# An antibody Fv against USP19, edit by edit

A glutamate on a loop, its negative charge set among arginines and hydrophobic strand residues, marked our site on human ubiquitin carboxyl-terminal hydrolase 19 (USP19).

The target sequence: LAFVKNDSYEKGPDSVVVHVYVKEICRDTSRVLFREQDFTLIFQTRDGNFLRLHPGCGPHTTFRWQVKLRNLIEPEQCTFCFTASRIDICLRKRQSQRWGGLE

The starting Fv: VH: QVQLVQSGAEVKKPGASVKVSCKASGYTFTDYYIHWVRQAPGQGLEWMGRINPSGGSTKYAPRLQDRVTMTRDTSTSTVYMELSSLRSEDTAVYYCARDEIVGAWEVYYFDYWGQGTTVTVSS VL: DVVMTQSPLSLPVTLGQPASISCKSSQSLVYSDGNTYLNWFQQRPGQSPRRLIYKVSNRDSGVPDRFSGSGSGTDFTLKISRVEAEDVGVYYCMQGTHWPYTFGQGTRLEIK

Computed backbone of the complex, before any changes:
């Protein structure tokens, strides 16, 4: 499992946004798996700062970050995006209510 | 070990219906799509549709949407595919296949397949 | 529906020689996210299909490195650098960009 710098916030009654601060993601091999009450980020990266935190790992290492969520999501309506500076994950809440925290 | 085990071969008359089962084991049933793909004798593969076992939502190929119904039973980790108004052209091997749920992107990898179920439609 | 056309339909190959299978789509397979959802499957005699390659060129887990995929847009190729006896079977391309998802008609690889 990977150590990743992250934050999150609720975007209105329907969504939670999660930011993961890892650069230079390999888009072809990286993705997010969504389940009813968790997600797993699977990625490869060339981010030198990130790789220095994981001795023995390199650009071909597959990293995993799994988060058990406080409430249920709709897996089919969640999205993710790899940007130059971070990974953005948008979780669609199953029920339109405040969570008060990600986990 | 991920395993998809399908029900046995079926022989049907034109106009009847068939219901094929696909029992999943070795993983969390509600975490993955189940797709159905069929293969007529000596022919290639045809995607029929898929179901999300978690909520039961479905998406069907346009050619079949009027005749196909997919359901699931989470208590037995089983998906069902029912094809109605059978014709001789529906004679095929029917496969279930598992796929990851990657959000709205609907990207299909079909990592594990059932053994196939032969359905023969003849008078 | 997007038509996926494979050639050749029958491919006899001598053991140890390379093999090449073409797949052409009737529409571009580049999705709005910039990815190209073109996959390759292998079906050995009497077995269910097995995924070999996803998103044009990514080998699935456990697939030997003698298999490679390439291409863009509407034109795609699966190559086997050195055919082995276990490679006998039918190979299908499949597109996942346009609904409904469609397969090519298959290429039968045989050892001559």
């Amino acid at each position: 499992l990977a150590f990743v710098k992250n934050d999150s916030y609720e975007k209105g009654p329907d969504s939670v946004v999660v930011h993961v601060y890892v650069k230079e993601i390999c888009r072809d091999t990286s993705r997010v798996l969504f389940r009813e009450q968790d997600f797993t980020l699977i990625f490869q990266t060339r981010d030198g700062n990130f790789l220095r935190l994981h001795p023995g790992c390199g650009p071909h290492t597959t990293f995993r970050w799994q988060v058990k969520l406080r409430n249920l999501i709709e897996p089919e309506q969640c999205t993710f995006c790899f940007t130059a500076s971070r990974i953005d994950i948008c979780l669609r809440k199953r029920q339109s209510q405040r969570w008060g925290g990600l986990e | 070990q991920v395993q998809l085990v399908q029900s046995g071969a079926e022989v049907k008359k034109p106009g009847a219906s068939v219901k094929v089962s696909c029992k999943a084991s070795g993983y969390t049933f509600t975490d993955y799509y189940i797709h159905w793909v069929r293969q007529a004798p000596g022919q290639g593969l045809e995607w029929m549709g898929r179901i999300n076992p978690s909520g039961g939502s479905t998406k069907y190929a346009p050619r079949l949407q009027d005749r196909v119904t997919m359901t699931r039973d989470t208590s037995t980790s089983t998906v069902y595919m029912e094809l109605s108004s059978l014709r001789s052209e529906d004679t095929a091997v029917y496969y279930c296949a598992r796929d990851e749920i990657v959000g709205a992107w609907e990207v299909y990898y079909f990592d594990y397949w059932g053994q196939g179920t032969t359905v023969t439609v003849s008078s | 529906d997007v038509v996926m056309t494979q050639s050749p339909l029958s491919l006899p190959v001598t053991l140890g020689q390379p093999a090449s299978i073409s797949c052409k789509s009737s529409q571009s397979l580049v999705y709005s996210d910039g990815n190209t959802y073109l996959n390759w499957f292998q079906q050995r005699p009497g077995q269910s299909p097995r995924r070999l390659i996803y998103k044009v060129s990514n080998r699935d887990s456990g697939v030997p490195d003698r298999f490679s995929g390439s291409g863009s847009g509407t034109d795609f190729t699966l190559k086997i650098s050195r055919v082995e006896a276990e490679d006998v079977g039918v190979y299908y391309c499949m597109q996942g960009t346009h609904w409904p998802y469609t397969f090519g008609q298959g290429t039968r690889l045989e050892i001559k």

All structures and binding effects were computed, not measured. Numbering ran sequentially along each chain; binder residues are labelled VH or VL, and the rest belong to the target. Each trial was compared with the parent sequence, the best design up to that point. The starting Fv had no reliable pose on the target.

## CDR-H3 and the VL loops

Trial 1 combined W to T at VH position 105, Y to F at VL position 31 and S to T at VL position 32. The predicted interaction was unaffected and remained poor. Neither design settled convincingly on the target, so the edits were dropped.

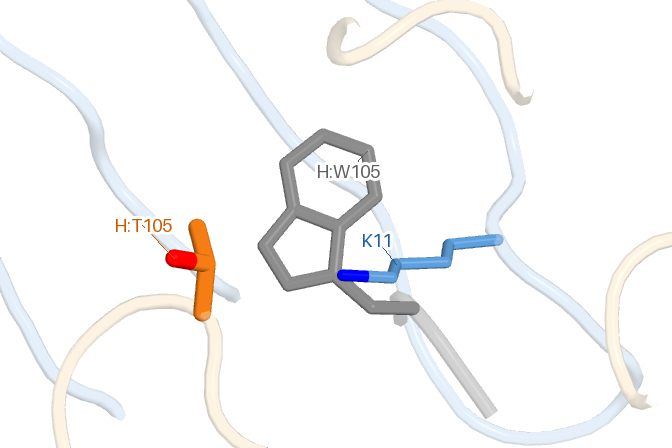
VH W to T at position 105, old binder overlaid on the new pose, with the old side chain gray, the new one orange and target K11 blue. Dashes in these pictures mark polar contacts in a single prediction; the text goes by what most predictions agree on, which may be fewer bonds.

Trial 2 paired W to T at VH position 105 with Y to H at VL position 31 and S to Y at VL position 32. Predicted affinity stayed about level with the parent sequence. Again there were no trustworthy contacts to interpret, and nothing was kept.

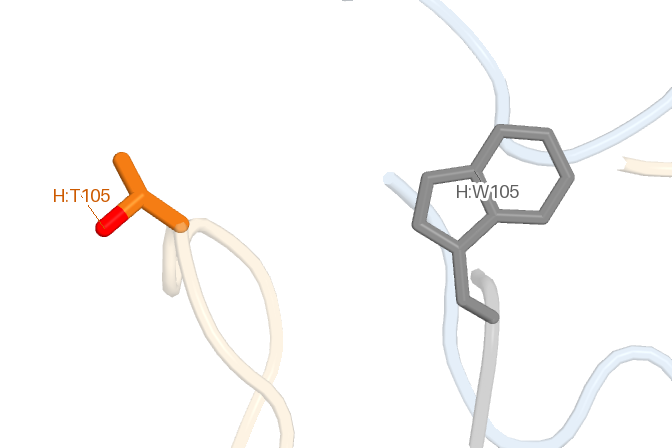
VH W to T at position 105, old binder overlaid on the new pose, with no target residue near enough to draw.

Trial 3 changed W to F at VH position 105. The modelled hold on the target was as poor as before. A smaller aromatic ring produced no dependable pose, and the parent sequence stood.

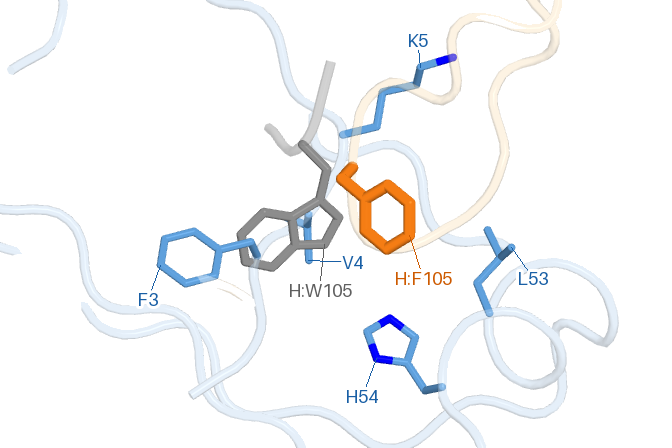
VH W to F at position 105, overlaid on the new pose, with target F3, V4, K5, L53 and H54.

Trial 4 made W to T at VH position 105 and N to Y at VL position 58. The predicted effect was a tighter hold. A credible pose appeared, in which VL Y58 hydrogen-bonded to target D28 and lay against D28 and T29, as a ring bearing a hydroxyl can. VH T105 made no consistent contact, though losing bulk there may have mattered. Neither edit could take sole credit, and both were carried forward.

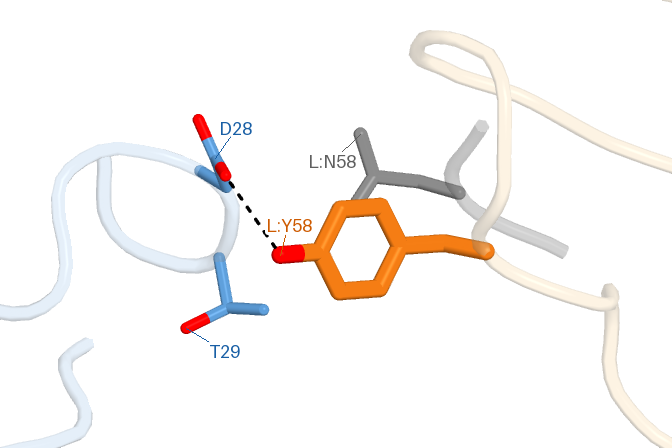
VL N to Y at position 58, with target D28 and T29.

## Around target R27, D28 and E76

Trial 5 brought D to E at VL position 33 and Y to N at VL position 58. The predicted interaction suffered badly. In the parent sequence, VL D33 had hydrogen-bonded through its backbone to target R27, while VL Y58 engaged D28. The variant had no reliable pose and was discarded.

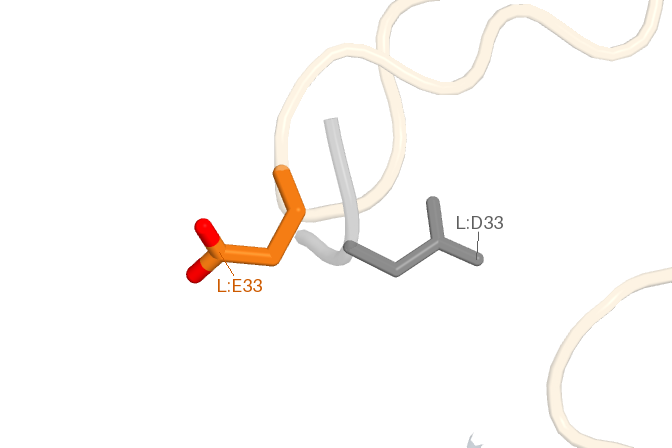
VL D to E at position 33, overlaid on the new pose, with no target residue in drawing range.

Trial 6 combined K to Y at VH position 59 with Y to N at VL position 58. Computed affinity fell far below that of the parent sequence, which was retained. The pose became uncertain. VH K59 had no regular contact to lose, which cast suspicion on removing the VL tyrosine, but the new VH ring could also have interfered.

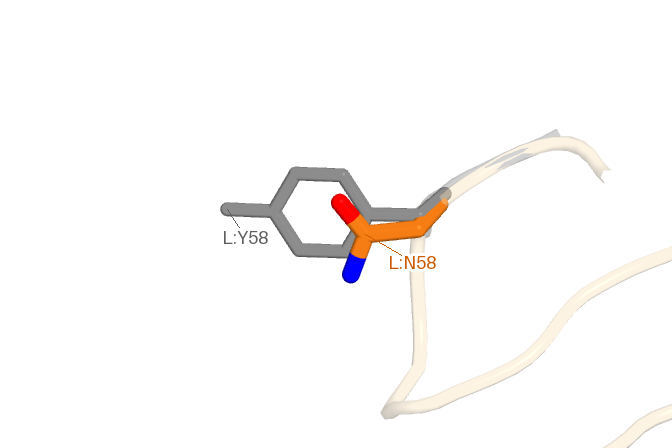
VL Y to N at position 58, overlaid on the new pose, with no target residue close enough to show.

Trial 7 changed E to D at VH position 106, V to Y at VH position 107 and Y to N at VL position 58. The modelled hold loosened sharply. VH E106 had sat near the like charge of target E76, and VH V107 had no steady partner. With the pose unresolved, any relief from shortening the acid could not be judged. The edits were dropped.

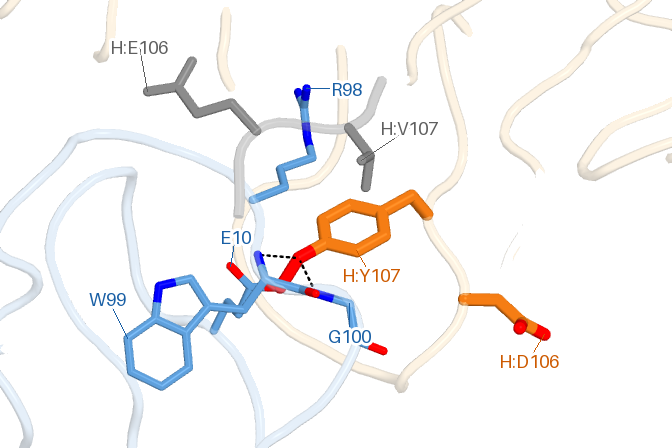
VH V to Y at position 107 and E to D at position 106, overlaid on the new pose, with target E10, R98, W99 and G100.

Trial 8 made one edit, N to Y at VL position 35. The predicted effect was a firmer hold. The asparagine had only grazed target R27 and D28, whereas the tyrosine rested against R27, probably offering the arginine a broader surface. The edit was kept, although packing was lost between VH N52 and target E76, and between VL Y58 and target T29.

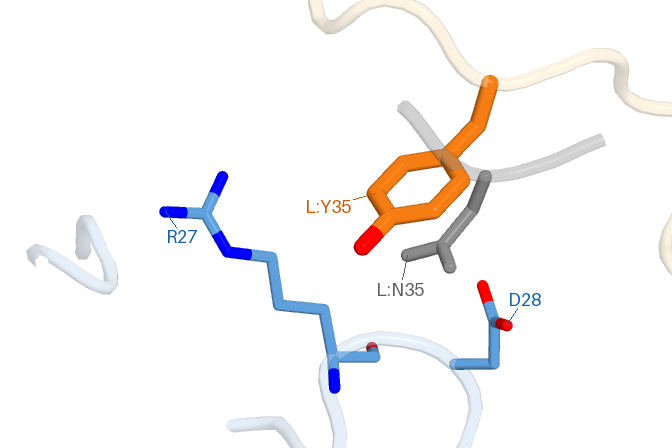
VL N to Y at position 35, with target R27 and D28.

## CDR-H3 and the target strands

Trial 9 joined I to L at VH position 101 with Y to N at VL positions 35 and 58. The predicted interaction suffered greatly. VH I101 had shared a backbone hydrogen bond with target F34, and the two tyrosines had touched R27 and D28. No convincing pose survived to show which edit was responsible, and the parent sequence stayed.

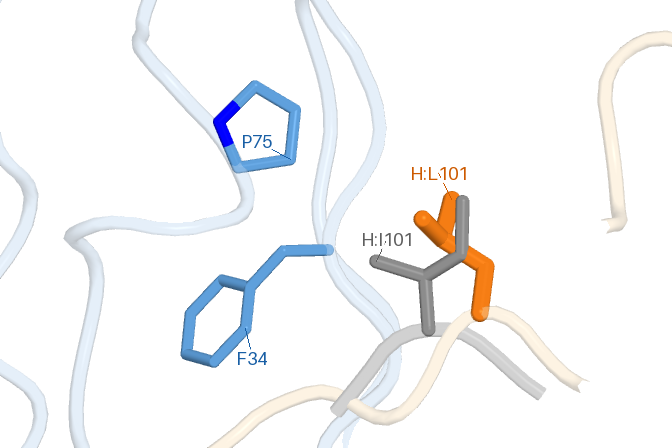
VH I to L at position 101, with target F34 and P75.

Trial 10 joined V to L at VH position 102 with Y to N at VL positions 35 and 58. Predicted affinity improved slightly. Like the valine, VH L102 leaned against target R31. VL N35 now lay against R27 and hydrogen-bonded to its backbone, VL N58 kept a hydrogen bond to D28, and VH N52 regained its packing against E76.

The tyrosines were therefore dispensable in this setting, perhaps because the longer leucine seated CDR-H3 better. All three edits were carried forward.

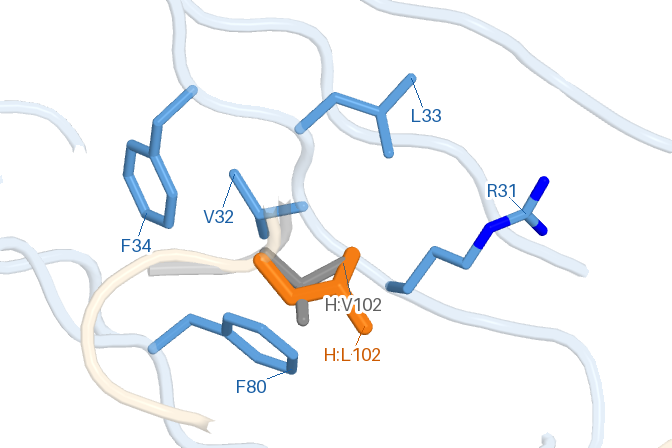
VH V to L at position 102, with target R31, V32, L33, F34 and F80.

Trial 11 changed I to M at VH position 101. The modelled hold was essentially unchanged. The backbone bond to target F34 persisted, while VH D31 lost its salt bridge to R35, and VH Y33 and VH N52 lost their packing against E76. The contacts did not explain why those losses cost so little. The edit was not adopted.

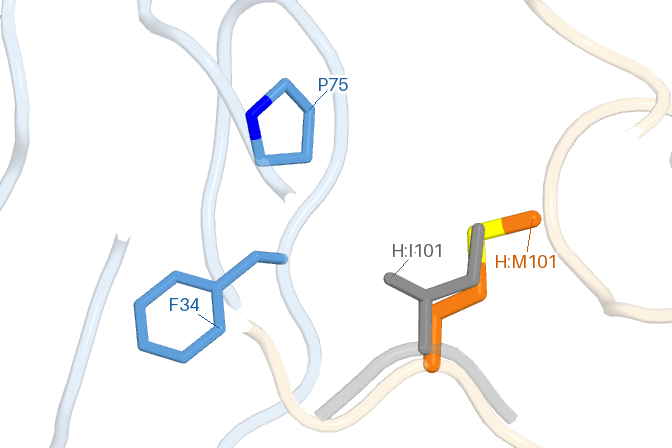
VH I to M at position 101, with target F34 and P75.

Trial 12 made L to V at VH position 102, H to Y at VL position 98 and Y to P at VL position 101. The predicted effect was a looser hold. Where leucine had pressed against target R31, valine only brushed R31 through F34 and F80. Neither edited VL position touched the target steadily before or after, and VL K55 gained a hydrogen bond to the R27 backbone. Reduced packing was a plausible cause, though proline might also have reshaped CDR-L3. Nothing was kept.

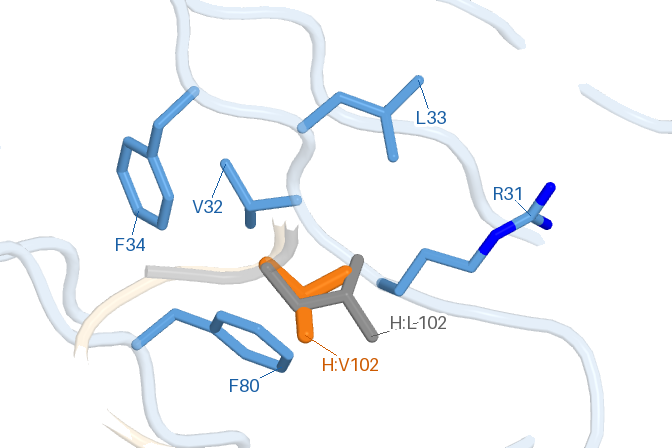
VH L to V at position 102, with target R31, V32, L33, F34 and F80.

## The VH loops at target E76

Trial 13 combined N to H at VH position 52 with L to V at VH position 102. The predicted interaction suffered severely. VH N52 had nestled against target E76 and hydrogen-bonded to it, but the variant could not be placed reliably. Histidine may have fitted poorly, though the leucine at R31 went too. The parent sequence stood.

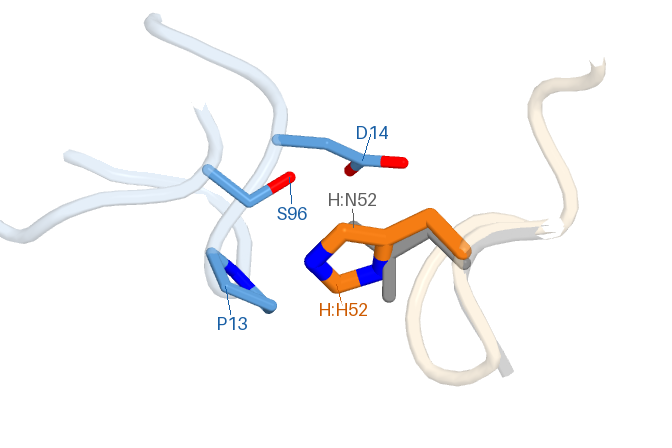
VH N to H at position 52, overlaid on the new pose, with target P13, D14 and S96.

Trial 14 changed L to V at position 102, A to T at position 104 and T to Y at position 105, all in VH. Computed affinity dropped steeply. VH A104 had made backbone-to-backbone hydrogen bonds with target E76 and C78, and afterwards no dependable pose remained. Larger side chains may have crowded that close approach, but no edit was isolated, and all were discarded.

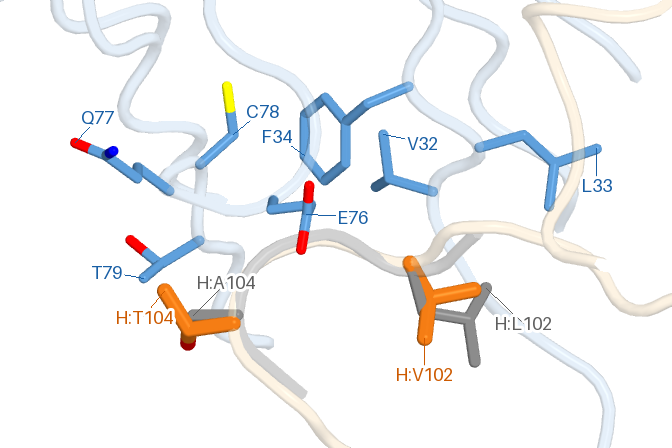
VH A to T at position 104 and L to V at position 102, with target V32 to F34 and E76 to T79.

## The whole interface

The best design came from trial 10: VH: QVQLVQSGAEVKKPGASVKVSCKASGYTFTDYYIHWVRQAPGQGLEWMGRINPSGGSTKYAPRLQDRVTMTRDTSTSTVYMELSSLRSEDTAVYYCARDEILGATEVYYFDYWGQGTTVTVSS VL: DVVMTQSPLSLPVTLGQPASISCKSSQSLVYSDGNTYLNWFQQRPGQSPRRLIYKVSNRDSGVPDRFSGSGSGTDFTLKISRVEAEDVGVYYCMQGTHWPYTFGQGTRLEIK

It differed from the start only by W to T at VH position 105 and V to L at VH position 102. Its predicted binding was far better, with moderate confidence in the interface.

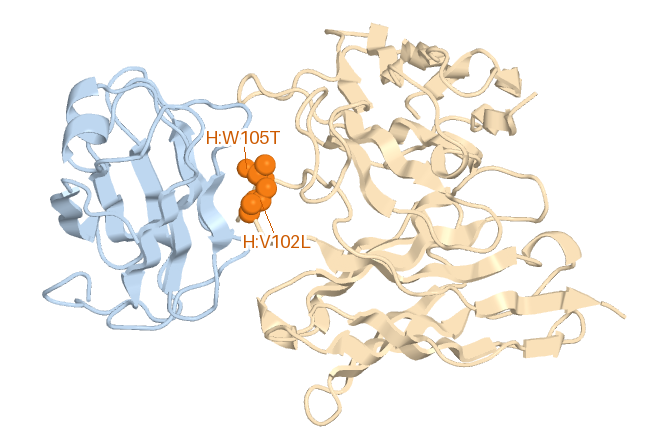
The final complex, target pale blue and binder pale orange, with side chains that differ from the start as orange spheres.

So what did this target want? The predictions favored a CDR-H3 that paired backbone to backbone, through VH I101 with F34 and through a small VH A104 with E76 and C78. Methionine was tolerated at VH position 101. Target R31 took leucine at VH position 102 and a salt bridge from VH E100.

Around that core, the models favored polar partners. Target E76 received a salt bridge from VH R50 and hydrogen bonds from VH N52 and VH S57, with VH Y33 alongside. Acidic VH D31 met R35, and VH S54 hydrogen-bonded to E36. VL D33, VL N35, VL K55 and VL N58 hydrogen-bonded to the loop at R27 and D28, where tyrosines at VL positions 35 and 58 had also served.

The predictions disfavored shortening VH L102, enlarging VH N52 or adding bulk at VH positions 104 and 105, though each warning rested on edits made in combination.